# Editing a minibinder against an MPN domain-containing protein

The target is an MPN domain-containing protein from Rhodospirillaceae.

Target sequence: MSALSKSSLAITLTATQRNLILAEAEAAYPDECCGLLVGRGGETRNVTVSRVVPAANVAPDDPGHSVRDRFEVDPQARFDLERELRAGPDAVIGHYHSHPDHPAEPSARDLAKAFEPSLIWLITGVMSGRAENLRAFRLADGGGGFDEVVLEIADHAIPVQSPDA

Starting binder: MDLSGMSFEELKRILIRLREELLDLMARDGTPRMASEVERYYRAGRAAVDEIEDGADDEDREDAREDLMIAIRLMQLYKDMLERRRR

Backbone model:
């Protein structure tokens, strides 16, 4: 284990960013919402979100699956965001989705779909249409589950590219 | 894989080979959804190749080269996922 893997991994959002995610989750209820997280520090213990990017949940192009049990960020949205970010200091560092009428924690389906170990997952439960918490997770070393990540709320905009600046 | 040091011709070959490898892997272990997503990334990479081959100026060529590398990286994620599932 590296010293970084022994420290608590933390992700920082502003209150506005958290509230945006919660509001989207409530608006999508009873369906899942999803989106992408832009920021920096994704390979460190301190990850900072600079943008929350709502995305369409495209979980069926063919209507063979309910979006209630799956989220899938539109691949075009992912590509377009990567293209936008290529010249700057920020990257895709995570994604978020909601769990209608289920807790704010990874499901077995989430674990089965997890294959980007560096990404942070933000999850909110929408219990009877209300989204009141947001929790952060990352795929555990070895891929057998998720580790919870410390979620911090900042009072103001998070600086780009400057740790401690 | 360090794509930034590769020639355009090497990147083009990687894009094409990745598509072929992914088609094989998905035929055994994938879903139609995965195939559609990979094809979308391939089409983006192919459009970048075509722009370069059609004589884009230096700035547009560099932008297209970056798009090609993004497509390759995103397709590689799918390949890595499918290879994990085979274990």
């Amino acid at each position: 284990m590296s010293a970084l893997s022994k420290s608590s991994l933390a992700i920082t959002l502003t209150a506005t960013q958290r509230n945006l995610i919660l509001a989207e989750a409530e608006a999508a209820y009873p369906d899942e919402c999803c989106g992408l997280l832009v920021g920096r520090g994704g390979e460190t213990r301190n990850v900072t979100v600079s943008r929350v990017v709502p995305a369409a949940n495209v979980a069926p192009d063919d209507p063979g699956h309910s979006v209630r049990d799956r989220f899938e960020v539109d691949p075009q949205a992912r590509f377009d965001l990567e293209r936008e970010l290529r010249a700057g200091p920020d990257a895709v560092i995570g994604h978020y989705h909601s769990h209608p009428d289920h807790p704010a924690e990874p499901s077995a389906r989430d674990l089965a779909k997890a294959f980007e170990p560096s990404l942070i997952w933000l999850i909110t439960g929408v219990m009877s249409g209300r989204a009141e918490n947001l929790r952060a997770f990352r795929l555990a070393d070895g891929g057998g589950g998720f580790d919870e990540v410390v979620l911090e709320i900042a009072d103001h905009a998070i600086p780009v590219q400057s740790p401690d600046a | 894989m360090d794509l930034s040091g590769m020639s355009f011709e090497e990147l083009k070959r990687i894009l094409i080979r990745l598509r072929e490898e992914l088609l094989d892997l998905m035929a055994r272990d994938g879903t139609p959804r995965m195939a559609s997503e990979v094809e979308r990334y391939y089409r983006a990479g192919r459009a970048a190749v075509d722009e370069i081959e059609d004589g884009a100026d230096d700035e547009d060529r560099e932008d297209a080269r970056e798009d090609l590398m993004i497509a390759i990286r995103l397709m590689q994620l799918y390949k890595d996922m499918l290879e994990r599932r085979r274990r």

All structures here, and all verdicts on binding, are computed rather than measured.

## 1. Leu74→Lys

Binder Leu74, in helix 3, rests against target Arg78 and Phe79. Replacing it with lysine is predicted to weaken binding greatly, so the starting design remains the incumbent, the best so far. No reliable complex emerges, probably because a charged amine is costly to bury beside an aromatic ring and a positive arginine.

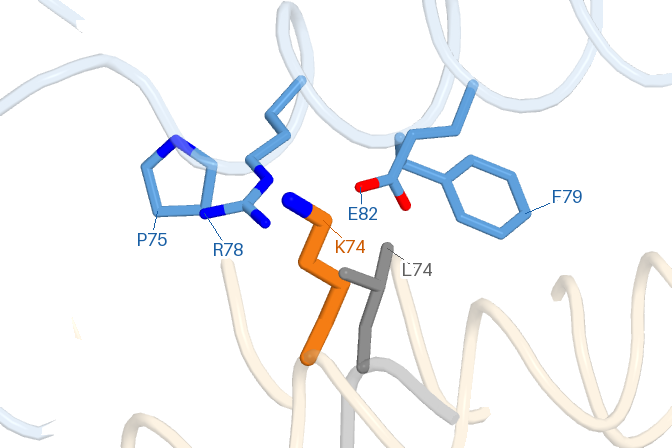
Leu74→Lys, with the old side chain gray, the new one orange, and target Pro75, Arg78, Phe79 and Glu82 blue. The close-ups each come from a single predicted structure, whose polar contacts are dashed; the text follows the consensus of the predictions, so the two can differ.

## 2. Asp63→Glu

This edit lengthens a helix 3 acid that forms a salt bridge with target Arg86. Predicted affinity holds about level, and the incumbent stays. Glu63 only grazes Arg86, which suggests that this particular bridge contributes little.

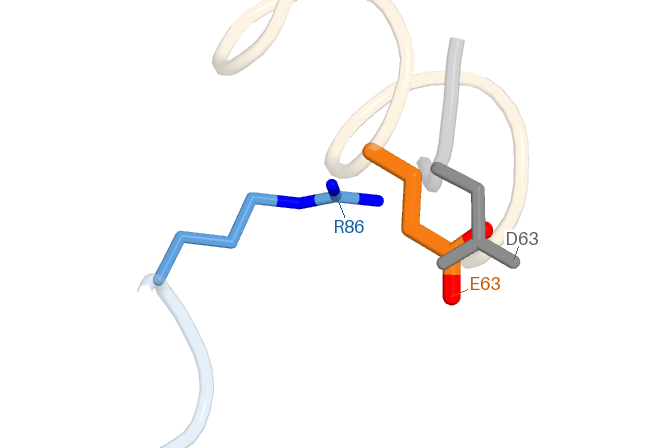
Asp63→Glu beside target Arg86.

## 3. Arg33→Lys + Ala44→Thr

In binder helix 2, Arg33 pairs with target Glu72 and hydrogen-bonds to the target backbone at Val58, while Ala44 touches target Phe79. The variant performs about the same in silico and is not kept. The binder shifts, Lys33 has no lasting partner, and Thr44 still meets Phe79. The arginine's contacts seem dispensable, although the two edits could offset each other.

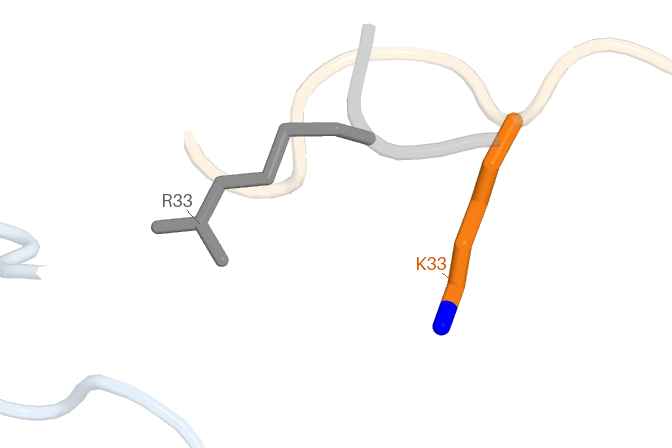
Arg33→Lys, with the old binder overlaid on the new pose and no target residue near enough to draw.

## 4. Leu74→Ile + Arg85→Met

Both edits lie in helix 3, where Leu74 contacts target Arg78 and Phe79 and binder Arg85 has no consistent partner. The pair is disfavored by the calculation and dropped. The binder's placement becomes uncertain. Isoleucine branches closer to the backbone and may fit less well than leucine, but the methionine could also be responsible.

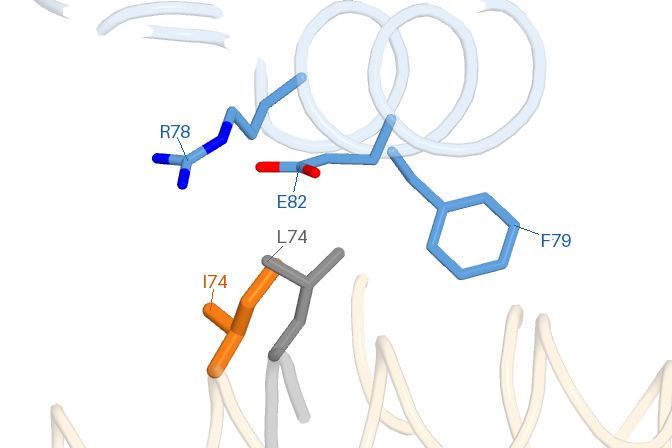
Leu74→Ile with target Arg78, Phe79 and Glu82.

## 5. Tyr41→Gly

Tyr41, in binder helix 2, lies against target Pro75 and Phe79 and hydrogen-bonds to the proline's backbone. With glycine there, predicted affinity falls sharply, so tyrosine stays. The variant has no dependable bound structure. Removing the ring probably leaves a gap, and glycine may also loosen the helix.

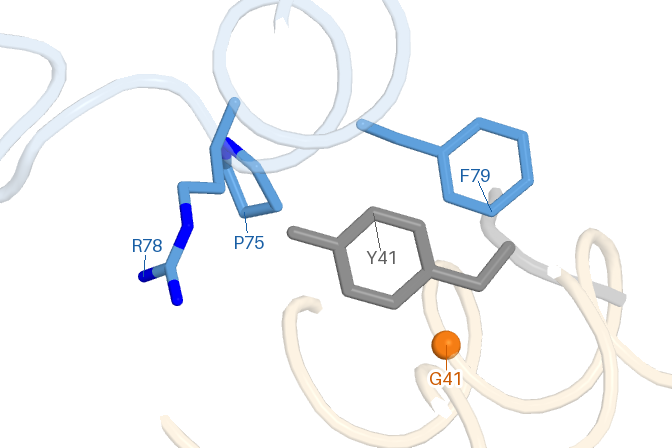
Tyr41→Gly with target Pro75, Arg78 and Phe79.

## 6. Glu37→Trp + Leu77→Arg

Binder Glu37, in helix 2, touches target Pro75 and sits near the like charge of target Glu72. Binder Leu77, in helix 3, meets target Glu116. This variant is expected to be a weaker binder and is set aside. Its contacts cannot be assigned with confidence. Both edits look electrostatically reasonable, so bulk may be the trouble, though neither is tested alone.

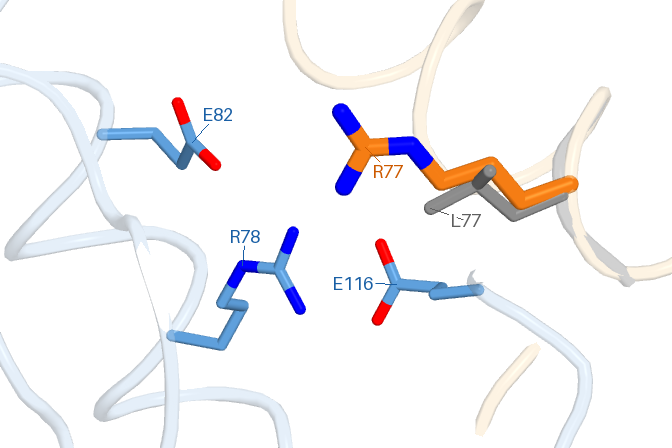
Leu77→Arg overlaid on the incumbent's pose, near target Arg78, Glu82 and Glu116.

## 7. Tyr41→Glu

An acid now replaces the binder ring that covers target Pro75 and Phe79. The variant underperforms in silico by a wide margin and is discarded. No convincing complex appears. Together with step 5, this suggests that the site needs a large, mostly nonpolar surface, which neither glycine nor glutamate supplies.

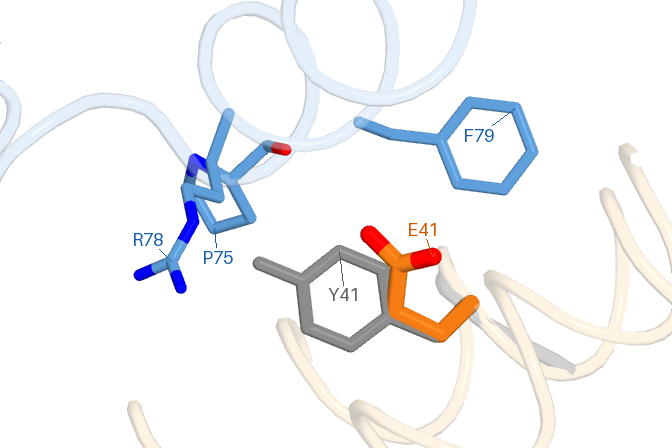
Tyr41→Glu overlaid on the incumbent's pose, with target Pro75, Arg78 and Phe79.

## 8. Glu66→Arg

This edit reverses the charge of a helix 3 residue lying against target Arg86. It is predicted to weaken binding, and the incumbent stands. The bound arrangement is unresolved, but repulsion between the two arginines is a plausible cause.

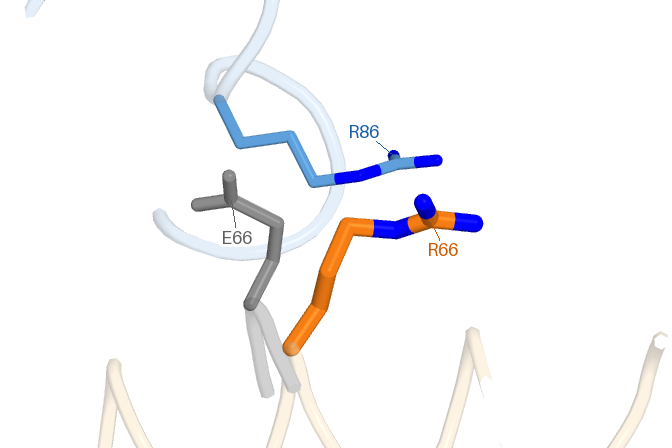
Glu66→Arg beside target Arg86.

## 9. Asp67→Trp + Arg84→Ala

In binder helix 3, Asp67 touches target Phe79 and forms salt bridges with target Arg83 and Arg86. Farther along that helix, Arg84 hydrogen-bonds to the backbone of target Ala114. The pair is strongly disfavored by the calculation and is not retained. Without a trustworthy complex, lost bridges, crowding by tryptophan and the missing hydrogen bond all remain possible causes.

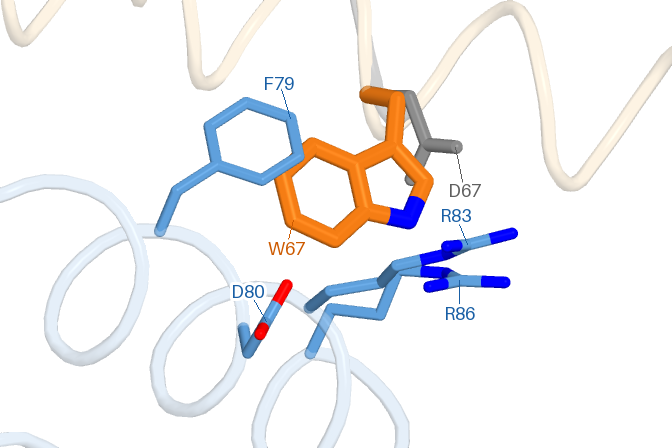
Asp67→Trp overlaid on the incumbent's pose, with target Phe79, Asp80, Arg83 and Arg86.

## 10. Arg33→Met + Leu74→Lys

Binder Arg33 reaches target Val58 and Glu72, while binder Leu74 sits on target Arg78 and Phe79. Predicted affinity falls steeply, and neither edit is kept. The binder finds no clear placement. Lys74 alone produces a large predicted loss in step 1, so this step says little about methionine.

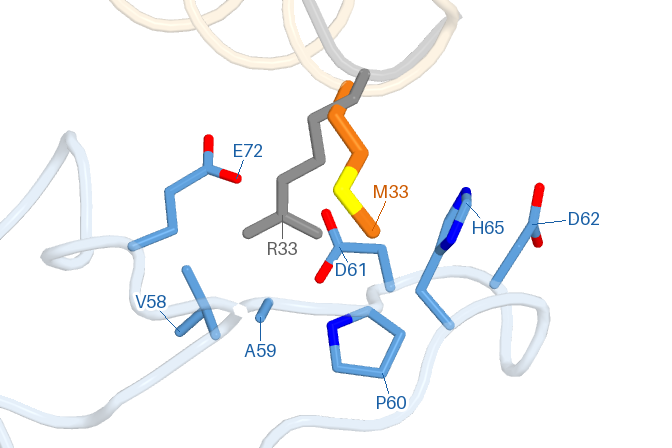
Arg33→Met overlaid on the incumbent's pose, near target residues including Val58, Pro60 and Glu72.

## 11. Arg84→Phe

Binder Arg84 hydrogen-bonds to the target backbone at Ala114, in a loop. The phenylalanine variant underperforms in silico, so arginine stays. Its contacts are uncertain, but a phenyl ring cannot replace a side-chain hydrogen bond, which may explain the loss.

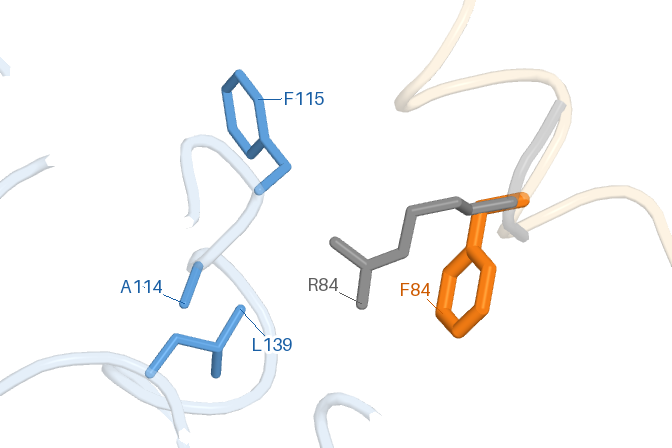
Arg84→Phe overlaid on the incumbent's pose, with target Ala114, Phe115 and Leu139.

## 12. Glu37→Thr

Binder Glu37 contacts target Pro75 while holding its negative charge near target Glu72. Threonine is predicted to strengthen binding, and this design becomes the incumbent. Thr37 keeps the proline contact, although binder Arg40 loses touch with target Gln76. The likely benefit is relief of repulsion by a small neutral residue. Tryptophan also removes the charge in step 6, but is much larger and comes with another edit.

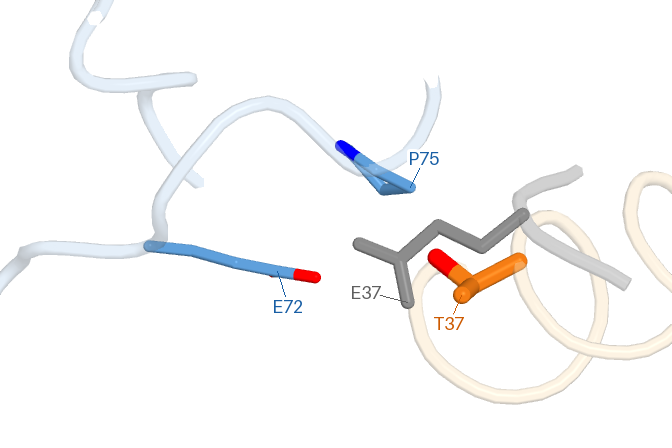
Glu37→Thr with target Glu72 and Pro75.

## 13. Arg33→His + Glu66→Ala

In the incumbent, Arg33 touches target Pro60 and bridges to target Glu72, while binder Glu66 lies against target Arg86. The pair is favored by the calculation, and both edits carry forward. His33 only brushes target Arg70 and Glu72, and Ala66 still meets Arg86. These contacts do not explain the gain. Alanine's preference for helices might help, but neither edit is isolated.

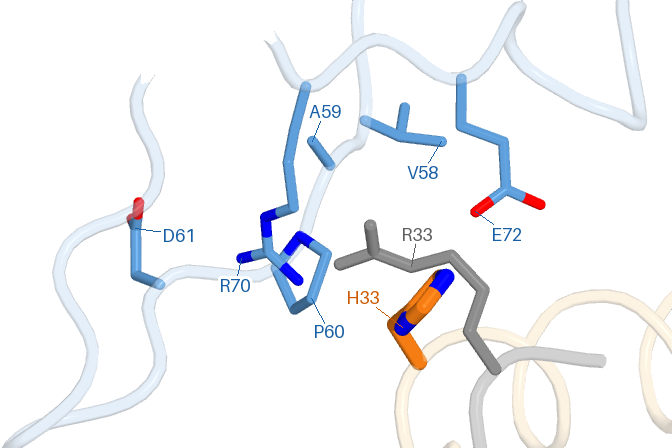
Arg33→His near target residues including Val58, Pro60, Arg70 and Glu72.

## 14. His33→Tyr + Asp67→Met

Binder His33 skims target Arg70 and Glu72, whereas binder Asp67 touches target Phe79 and pairs with target Arg83. The variant is expected to be a much weaker binder and is dropped. The binder repositions: Tyr33 meets target Lys113, and Met67 touches Arg83 without a salt bridge. Binder Tyr41 and Ala71 gain contacts with target Phe115 and Phe79, respectively, while binder Thr37 leaves target Pro75 and binder Ile70 leaves Arg83. As in step 9, losing Asp67 accompanies a large decline, suggesting that its charge matters, though both steps include a second edit.

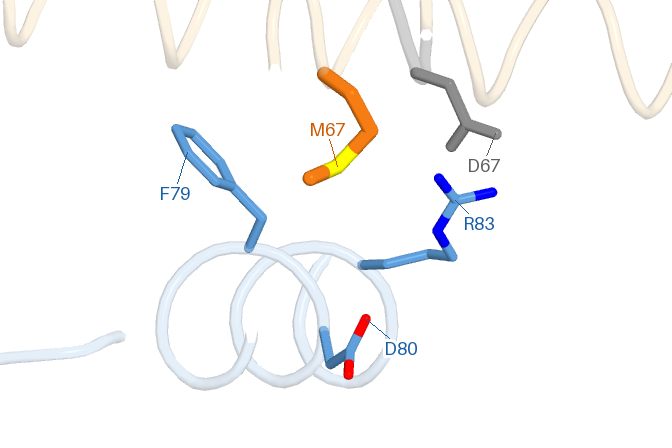
Asp67→Met with target Phe79, Asp80 and Arg83.

## 15. Ala44→Val + Tyr78→Trp

Binder Ala44 touches target Phe79, and Tyr78, in binder helix 3, hydrogen-bonds to target Glu72. Predicted affinity falls a long way, leaving the incumbent in place. Val44 keeps the Phe79 contact, while Trp78 touches Glu72 without the hydrogen bond. That loss or the added bulk could be responsible. Threonine, shaped like valine, appears tolerated at position 44 in step 3, which tentatively points toward the tryptophan.

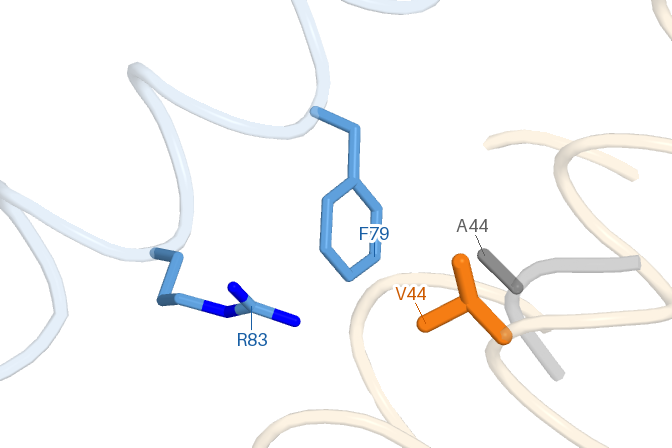
Ala44→Val with target Phe79 and Arg83.

## 16. Ala44→Asn

Here a polar amide side chain replaces the binder methyl group beside target Phe79. The variant outperforms the incumbent in silico and takes its place. Asn44 still contacts Phe79 and adds a hydrogen bond to target Gln76. That bond may outweigh the losses elsewhere: binder Arg40's salt bridge to target Asp74 and binder Tyr41's contact with Phe79.

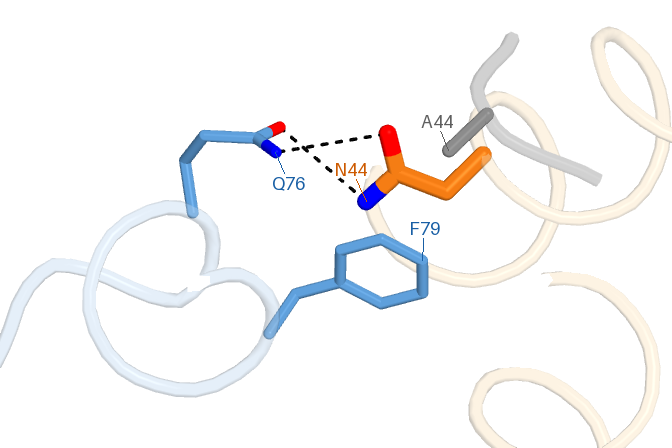
Ala44→Asn with target Gln76 and Phe79.

## 17. Arg40→Thr + Leu77→Pro

Arg40, in binder helix 2, now lies against target Pro75 and Gln76, and binder Leu77 touches target Glu116. Predicted affinity rises, and both edits are kept. Thr40 and Pro77 retain those partners. Binder Tyr41 gains contact with target Arg78, binder Leu82 meets target Phe115, and binder Arg85 hydrogen-bonds to the backbone of target Leu111. Proline often bends a helix and might steer the end of helix 3 toward the target, but its effect cannot be separated from threonine's.

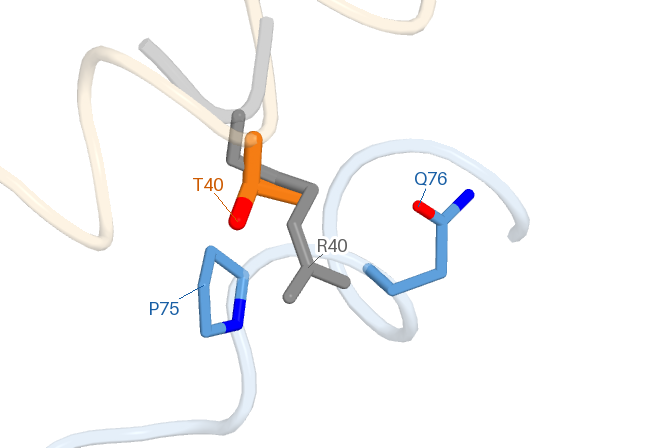
Arg40→Thr with target Pro75 and Gln76.

## What this target wants

The best design comes from step 17 and is expected to be a much stronger binder than the start, with a confidently modelled interface. It carries Arg33→His + Glu37→Thr + Arg40→Thr + Ala44→Asn + Glu66→Ala + Leu77→Pro.

Final binder: MDLSGMSFEELKRILIRLREELLDLMARDGTPHMASTVETYYRNGRAAVDEIEDGADDEDREDARADLMIAIRLMQPYKDMLERRRR

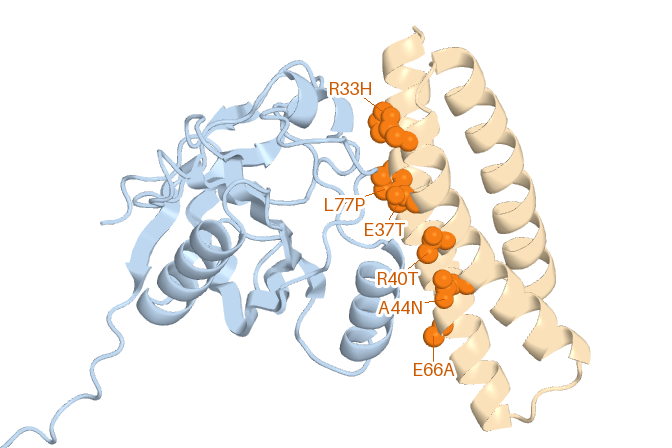
The final complex, with the target pale blue, the binder pale orange and side chains that differ from the start as orange spheres.

The predictions favor a largely nonpolar center against the target helix bearing Pro75, Arg78 and Phe79. The binder supplies aromatic Tyr41 and aliphatic Leu74, supported by Ile70. Around that center, the favored designs match the target's polar groups: binder Asp67 pairs with target Arg83, binder Asn44 hydrogen-bonds to target Gln76, and the binder's small, neutral Thr37 ends up hydrogen-bonded to target Glu72.

A second patch gathers binder Met34, Tyr78, Met81 and Leu82 around target Phe115, while binder Arg85 bonds to the target backbone at Leu111 and Ala112. Its value is inferred from the modelled structure, not from isolated edits. Binder His33 with Ala66, and Thr40 with Pro77, are supported only as pairs.

On the binder, the predictions favor avoiding lysine at 74, loss of the ring at 41, an acid at 37, arginine at 66, phenylalanine at 84 and, probably, removal of the acid at 67. The salt bridges from positions 33 and 63 appear optional.